The target was a DUF427 domain-containing protein from an unclassified Mesorhizobium: MQGSEAISRRPIGGMSIEPFLGTVTVRFSDAIVAATDRAKVLREEGHEPVFYIPFEDIYFDLFEKTNTTSECALKGTASYWRVHAVGGSADDFMWAYETPDTAALAIARHGAFDPKRARIDVDPKEDKRHTPHVME

The starting design was a minibinder of 92 residues: GLEESKLFINLLIELLKEQLEENEDDEKFRIFLSNLIEYLKDVLDEGDEEAFEDLFDQLSYIASNEYQEELSEILERAKQKANEAEEEEEEQ

Here is the predicted structure of the unmutated complex.
């Protein structure tokens, strides 16, 4: 049985990016706007984990790129998207690093979602064979 | 075409893994290599033309910046190996 916990966890500047084993579904209001079984999870010291979803699993027809950007010393320049659905829209709902710096190459072609505006449902792969400390 | 791109990317991954073995003392470079390998695997899994186009754009961006000389050399070696593999198939 191969129970590899980390795929060579080597943080740069206190940041790591690892594949997430399971599914992630993102909703705005009642609409699913992204769903994947190939998410990445980005961890930084002092921050909550952030799930990054491959672009191919994001329903971009619902999104409009805006002029908002931000800078991160380790990841590069983030671009931002507004989401549209029946009954409303939300600014800065999704961001992505379209040309990430080398420390963040693993999230190239992935988008992340603002947890204050998005409902993010995370369903880890069945873990009957996981380590004991995933048990309560 | 798509098959030629997949061959090139698989050869590139092989060469990058060799670089990891050859550069045990350069932690920053090793992290870069590992991240690039992961990205290449993501592109192979997606397997469409847009993913390959974005990959080549990103490689060009990287080659203009931090690892210009190293990446250019590895890319040329991958291209050479891909050409050699095609020649062997034609001779058989």
């Amino acid at each position: 049985m191969q129970g590899s916990e980390a795929i060579s966890r080597r943080p740069i500047g206190g940041m790591s990016i690892e594949p997430f084993l399971g599914t992630v579904t993102v909703r705005f209001s009642d609409a699913i706007v992204a769903a994947t079984d190939r998410a990445k999870v980005l961890r930084e010291e002092g921050h909550e984990p952030v799930f990054y979803i491959p672009f191919e699993d994001i329903y971009f027809d619902l999104f409009e790129k805006t002029n908002t950007t931000s800078e991160c010393a380790l990841k590069g320049t983030a671009s931002y998207w507004r989401v549209h659905a029946v009954g409303g829209s939300a600014d800065d709902f999704m961001w992505a690093y379209e040309t990430p710096d080398t420390a963040a190459l693993a999230i190239a072609r992935h988008g992340a979602f603002d947890p204050k505006r998005a409902r993010i449902d995370v369903d880890p792969k069945e873990d009957k064979r996981h380590t004991p400390h995933v048990m309560e | 075409g798509l098959e030629e791109s997949k061959l090139f990317i698989n050869l590139l991954i092989e060469l990058l893994k060799e670089q990891l073995e050859e550069n045990e003392d350069d932690e920053k470079f090793r992290i870069f290599l590992s991240n690039l390998i992961e990205y290449l695997k993501d592109v192979l899994d997606e397997g469409d033309e847009e993913a390959f186009e974005d990959l080549f754009d990103q490689l060009s961006y990287i080659a203009s910046n931090e690892y210009q000389e190293e990446l250019s050399e590895i890319l040329e070696r991958a291209k050479q190996k891909a050409n050699e593999a095609e020649e062997e198939e034609e001779e058989q």

The site on the target combined strand residues (M15, I17, P19, K40, P54 and H110) with loop residues (R10 to I12, R38, E56, E98 to A106, A108 and R109). It offered charges of both signs alongside hydrophobic side chains. All structures and changes in binding described here were computed, not measured. Mutations always refer to the binder, and each variant was built on and compared with the current lead, the best design up to that point. The starting design, which could not be placed on the target with confidence, was the initial lead.

N35M+L36S+Y39L+E46S lowered predicted affinity. All four positions lay in helix 2 of the binder. Neither this variant nor its parent had a reliable binding mode, so contacts could not explain the difference.

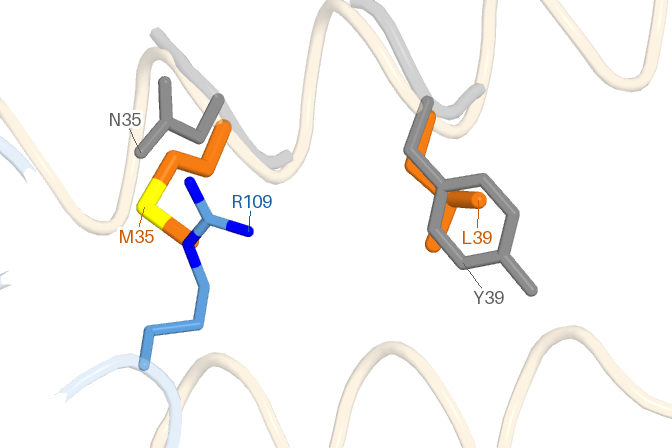
N35M and Y39L near target R109, with the old binder overlaid on the new pose; in close-ups, old side chains are gray, new ones orange and target residues blue. Each close-up shows one of several predicted models, with close polar atoms joined by dashes; the description keeps to bonds found in a majority of the models.

D45R, also in helix 2, made predicted binding stronger. The binder now took up a defined position, with R45 forming a salt bridge to target E56 and resting against target R38, despite their shared positive charge. Replacing a short acid with a long base probably turned repulsion from E56 into attraction. This variant became the current lead.

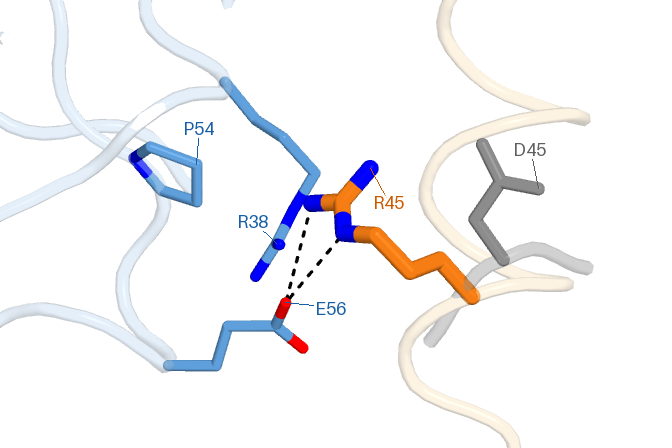
D45R with target R38, P54 and E56.

With E38F, predicted affinity fell sharply. The binder's E38, in helix 2, had only grazed target P19, K40 and A106, yet with phenylalanine there the model could no longer settle on a pose. A rigid aromatic ring may have been too bulky for this spot, and it also removed a negative charge near the target's lysine.

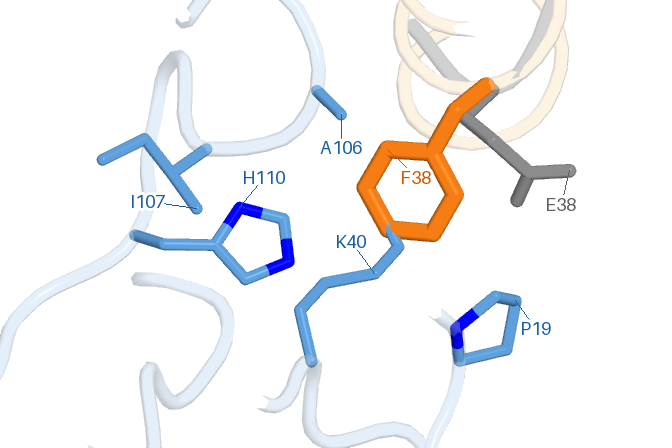
E38F overlaid on the earlier design's pose, with target P19, K40 and A106.

I31F+D57R raised predicted affinity. In helix 2, I31 had made no lasting contact, whereas F31 reached target I12 and A103, a hydrophobic pair well suited to an aromatic ring. Binder N35 also exchanged its hydrogen bond to the backbone of target T102 for bonds to the backbone of L105 and A106. Position 57, in helix 3, had no stable contact before or after. F31 was thus the more visible contributor, although the pairing left the credit uncertain. Both mutations were carried forward.

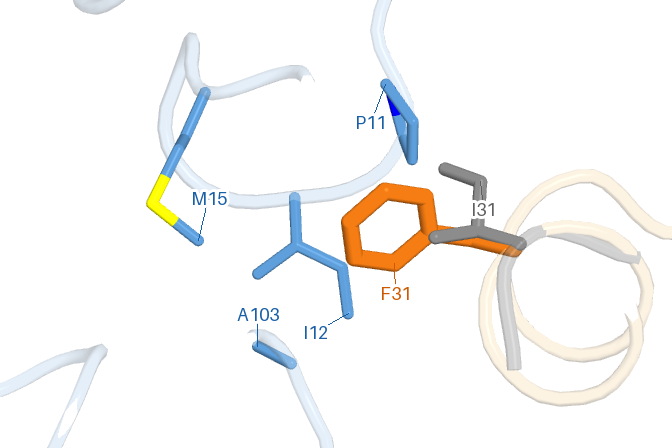
I31F with target I12 and A103, the old binder overlaid on the new pose.

Predicted binding was weaker for D42I+D48E+E50Q+E66D. In helix 2, D42 had formed a salt bridge with target K40; I42 lay against target R109 and H110 instead, while binder E38 took over the pairing with K40. Loop position 48 and helix 3 position 50 lost their faint contact with R109, and loop position 66 kept its hydrogen bond to target T102. Removing acids from a basic part of the target was a plausible cost, though no mutation was tested alone.

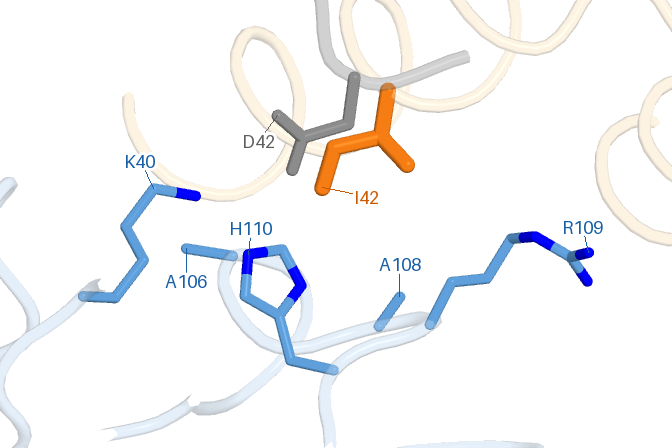
D42I with target K40, R109 and H110.

F31H+E46I caused a large drop in predicted affinity, and no dependable pose remained. Histidine put a smaller, more polar ring where F31 had covered target I12 and A103. Isoleucine could not keep the salt bridge from E46 to target R109, although it also removed a negative charge close to target E56. Either substitution, or both, could have been responsible.

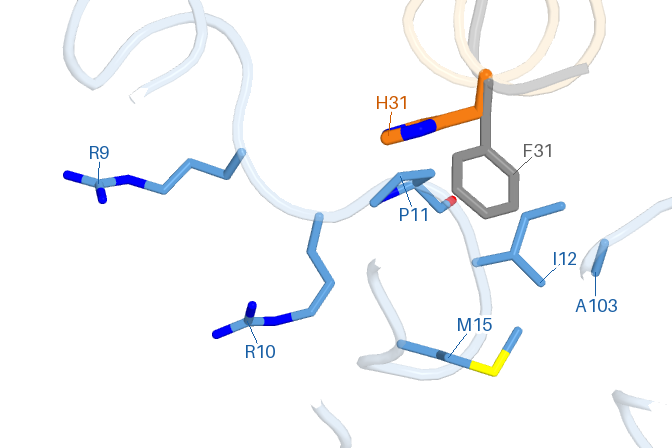
F31H overlaid on the earlier design's pose, with target I12, M15 and A103.

E27Q+N35L+L36Y+D42S, all in helix 2, left predicted binding much weaker. The binder's placement again became uncertain. Leucine lacked the amide through which N35 had bonded to the backbone of target L105 and A106, tyrosine added bulk where L36 had rested on L105, and serine removed the charge that paired with target K40. E27 had only brushed target S8 and R9, making it the least obvious suspect.

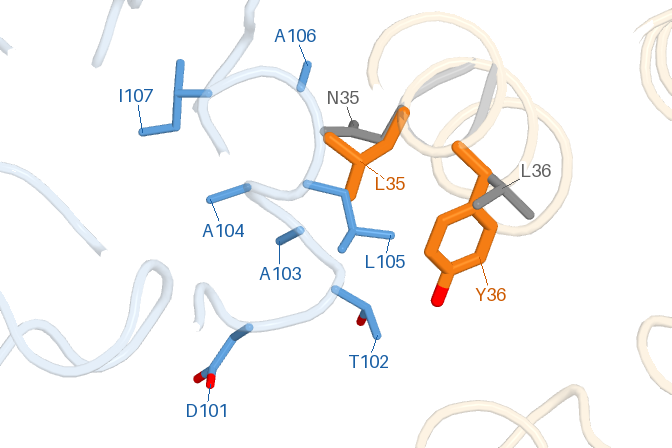
N35L and L36Y overlaid on the earlier design's pose, with target residues D101 to I107.

E38D reduced predicted affinity. The binder's E38 had by now been lying against target A106, whereas the shorter D38 formed a salt bridge with target R9. Meanwhile, binder N35 lost its hydrogen bonds to the backbone of L105 and A106. The charge was unchanged, so side-chain length apparently mattered, perhaps by influencing how helix 2 sat against the loop.

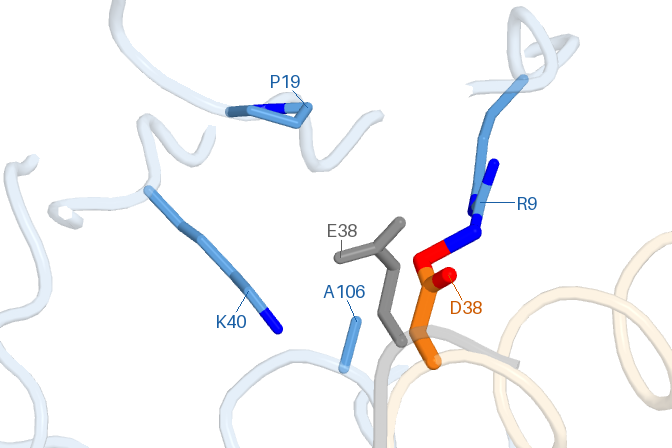
E38D with target R9, K40 and A106.

For E38D+Q58I, predicted affinity was about the same as for the current lead, which stayed in place. D38 made no persistent contact, and the N35 bonds to L105 and A106 were again missing. In helix 3, Q58 had bonded to the backbone of target P100 and touched L105; I58 instead nestled against target T99 and P100. Binder R57 gained hydrogen bonds to T99 and the backbone of target E98, and binder Y61 met T99. Since E38D alone had been unfavorable in the same background, Q58I appeared to compensate for it.

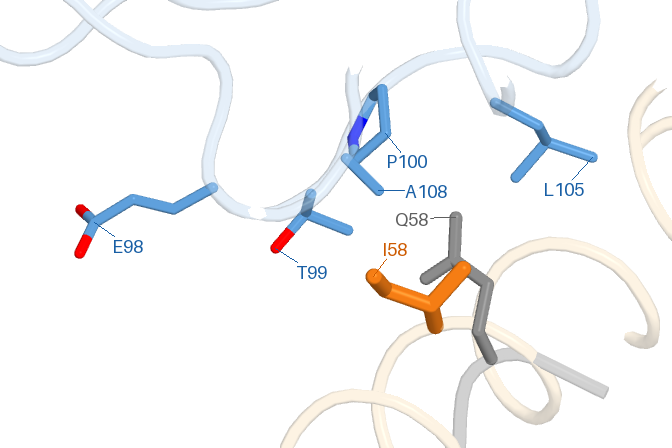
Q58I with target T99, P100 and L105.

F31M weakened predicted binding. Methionine still touched target I12 but no longer reached A103, and binder N35 lost its bonds to the backbone of L105 and A106. Hydrophobicity alone was evidently not enough. Together with the lack of contact from the original isoleucine, this suggested that the broad phenyl ring helped seat helix 2.

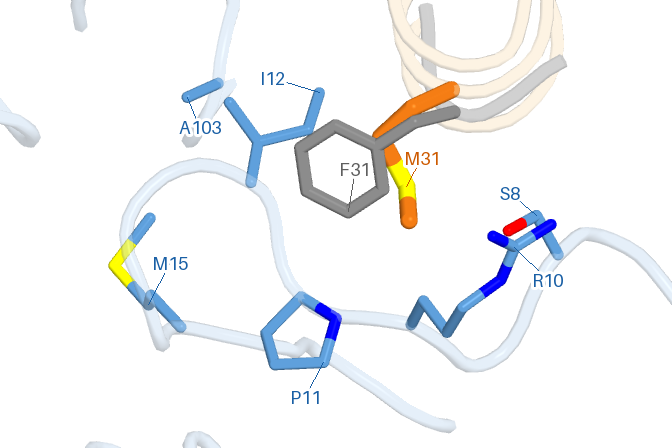
F31M with target I12, M15 and A103.

Predicted affinity was higher with S34G+Y61K+N65S+Y67F. Y61, in helix 3, had made no consistent contact, but K61 formed a salt bridge with target D101 and a hydrogen bond to the backbone of T99. A flexible, positive side chain was a natural match for this acidic loop. S65, in a binder loop, just reached target T102, while positions 34 and 67 remained without stable contacts.

Elsewhere in the binder, Q58 moved its backbone partner from target P100 to E98, D54 went from a salt bridge to simple packing with target R109, and E66 lost its bond to T102. K61 offered the clearest explanation but was not isolated. All four mutations entered the current lead.

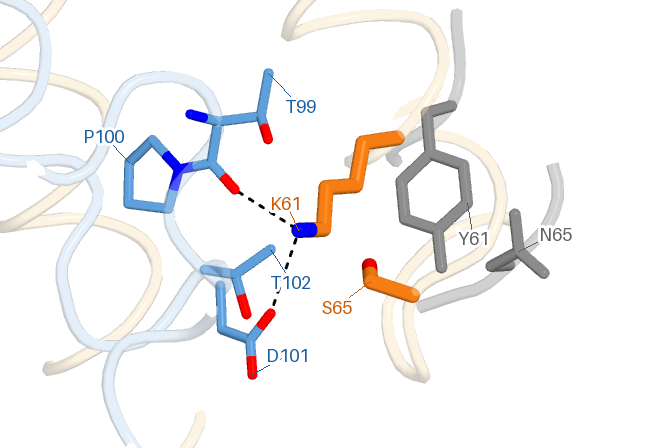
Y61K and N65S with target T99, P100, D101 and T102.

N35I+E38I+E46L+E50Y made predicted binding far weaker. With these polar residues replaced by largely hydrophobic ones, no convincing pose emerged. N35 had been bonding to the backbone of target A103, L105 and A106, E38 had leaned on A106, E46 had paired with target R109, and E50 had skimmed that same arginine. The new side chains probably could not make up for the lost hydrogen bonds and charges.

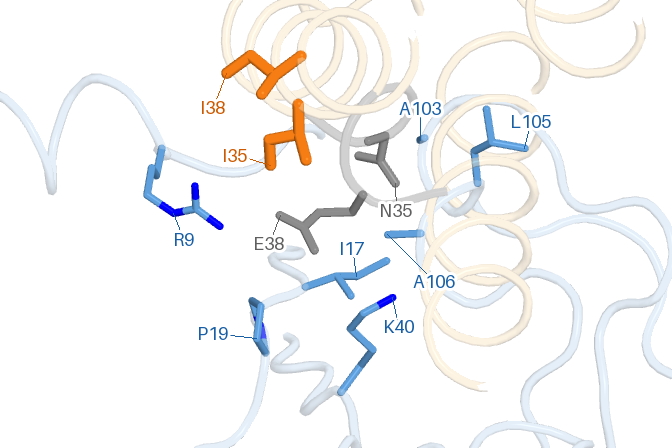
N35I and E38I overlaid on the earlier design's pose, with target K40, A103, L105 and A106.

L20I gave lower predicted affinity. Neither residue at this helix 1 position held a contact with the target. Binder D54 regained its salt bridge to target R109 in place of packing, and binder Q58 lost its bond to the backbone of E98. Isoleucine branches close to the backbone and may have disturbed the helices, but the contacts gave no direct explanation.

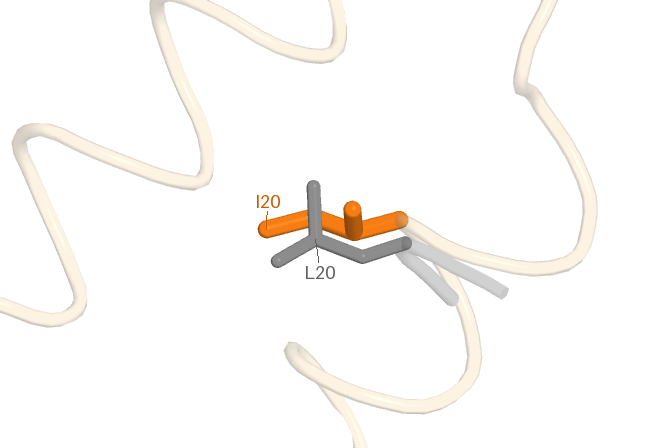
L20I, with no target residue close enough to be drawn.

Predicted affinity also declined with D25L+R45Q+E46R+E50R. Q45 still touched target R38 but lost the salt bridge to target E56. R46 picked up that bridge, at the price of placing a positive charge beside target R109, the former partner of E46. R50 lost the slight contact with R109, and loop position 25 stayed off the interface. The target's charges seemed better matched by a base at binder position 45 and an acid at 46.

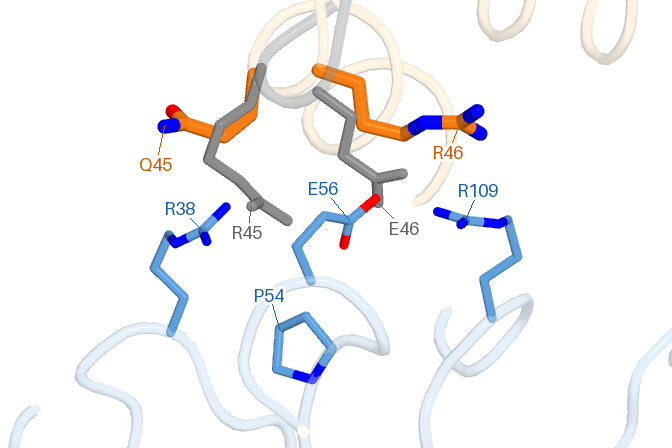
R45Q and E46R with target R38, E56 and R109.

L15V+Y39F+Q58I+K79I strengthened predicted binding. I58 gave up the glutamine's contacts with target E98 and L105 to pack against T99 and P100, as it had when paired with E38D. In helix 2, F39 kept the tyrosine's contacts with target L105 and A108, suggesting that the hydroxyl was dispensable. Positions 15 and 79, in helices 1 and 4, made no regular contact before or after.

Binder F32 also gained contact with L105, N35 with target A104, and D54 recovered its salt bridge to target R109. The earlier result pointed to I58 as a likely contributor, though its share here was unknown. This variant became the current lead.

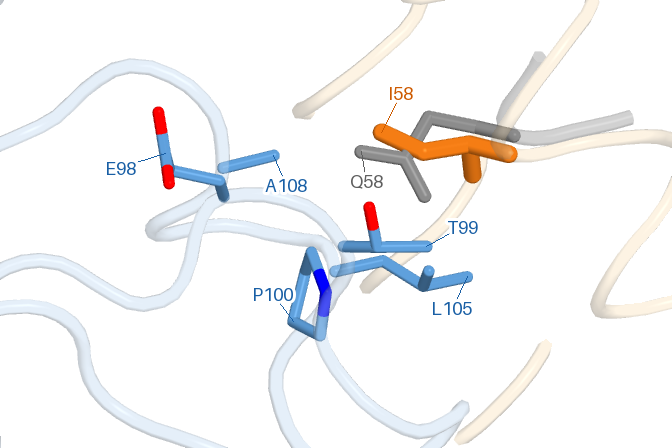
Q58I with target E98, T99, P100 and L105.

E38D, applied to this new background, led to weaker predicted binding. D38 kept the contact with target A106 and added a salt bridge to R9. Binder F31 and the backbone of G34 also engaged R9, and L20 met target I7. However, binder N35 lost its packing on A104 and its bonds to the backbone of L105 and A106. The added contacts near the target's N-terminus apparently did not repay that loss.

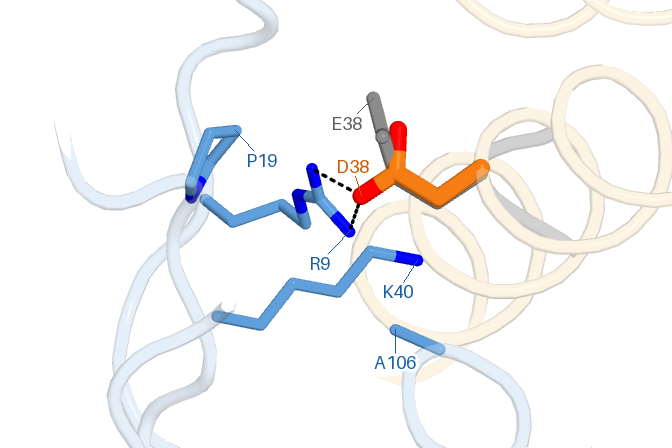
E38D with target R9, P19, K40 and A106.

E27I+F31L+N35P+E38D lowered predicted affinity greatly. The binder shifted on the target. Position 27 still only grazed target R10, L31 held I12 but not A103, and D38 had no stable partner. P35 touched target A106 but could not reproduce the asparagine's hydrogen bonds, and proline probably distorted helix 2. Binder F32, D42 and R57 lost their contacts with target L105, K40 and E98, respectively. New contacts from binder A51 to target R109 and from Q68 to T102 did not appear to compensate.

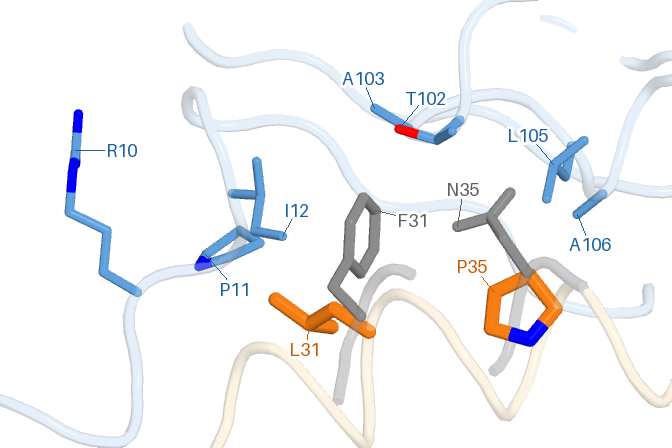
F31L and N35P with target I12, A103, L105 and A106.

The best design overall carried L15V+I31F+S34G+Y39F+D45R+D57R+Q58I+Y61K+N65S+Y67F+K79I. Its predicted affinity was much higher than that of the starting design, and its interface was modelled with confidence.

Its sequence was: GLEESKLFINLLIEVLKEQLEENEDDEKFRFFLGNLIEFLKDVLREGDEEAFEDLFRILSKIASSEFQEELSEILERAIQKANEAEEEEEEQ

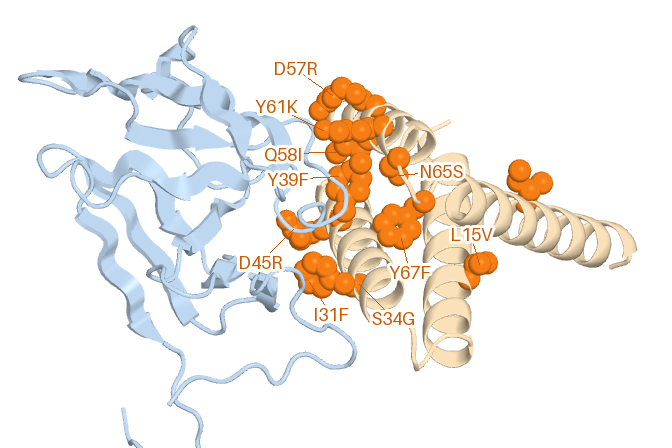
The final complex, with the target pale blue, the binder pale orange and side chains that differ from the start as orange spheres.

Taken together, the predictions favored a binder that held the target's E98 to R109 stretch with helices 2 and 3. At the center, binder position 35 suited an asparagine, whose amide bonded to the backbone of target A103, L105 and A106. Hydrophobic side chains surrounded it: phenylalanine at 31 for target I12 and A103, and F32, L36, F39 and I62 around target L105. An isoleucine at 58 fitted against target T99 and P100.

Around this core, the predictions favored complementary charges: an acid at binder position 42 for target K40, acids at 46 and 54 for R109, arginine at 45 for E56 and lysine at 61 for D101. Binder R57 added hydrogen bonds to target E98 and T99. Position 38 did best as glutamate, beside target A106.

The changes to avoid, by these predictions, were phenylalanine or aspartate at 38, methionine at 31 and isoleucine at 20. Replacing N35 or removing the paired charges also looked unfavorable, although those mutations were only tried in groups. A new salt bridge did not improve predicted binding when it came with the loss of the hydrogen bonds from N35 to the target's backbone.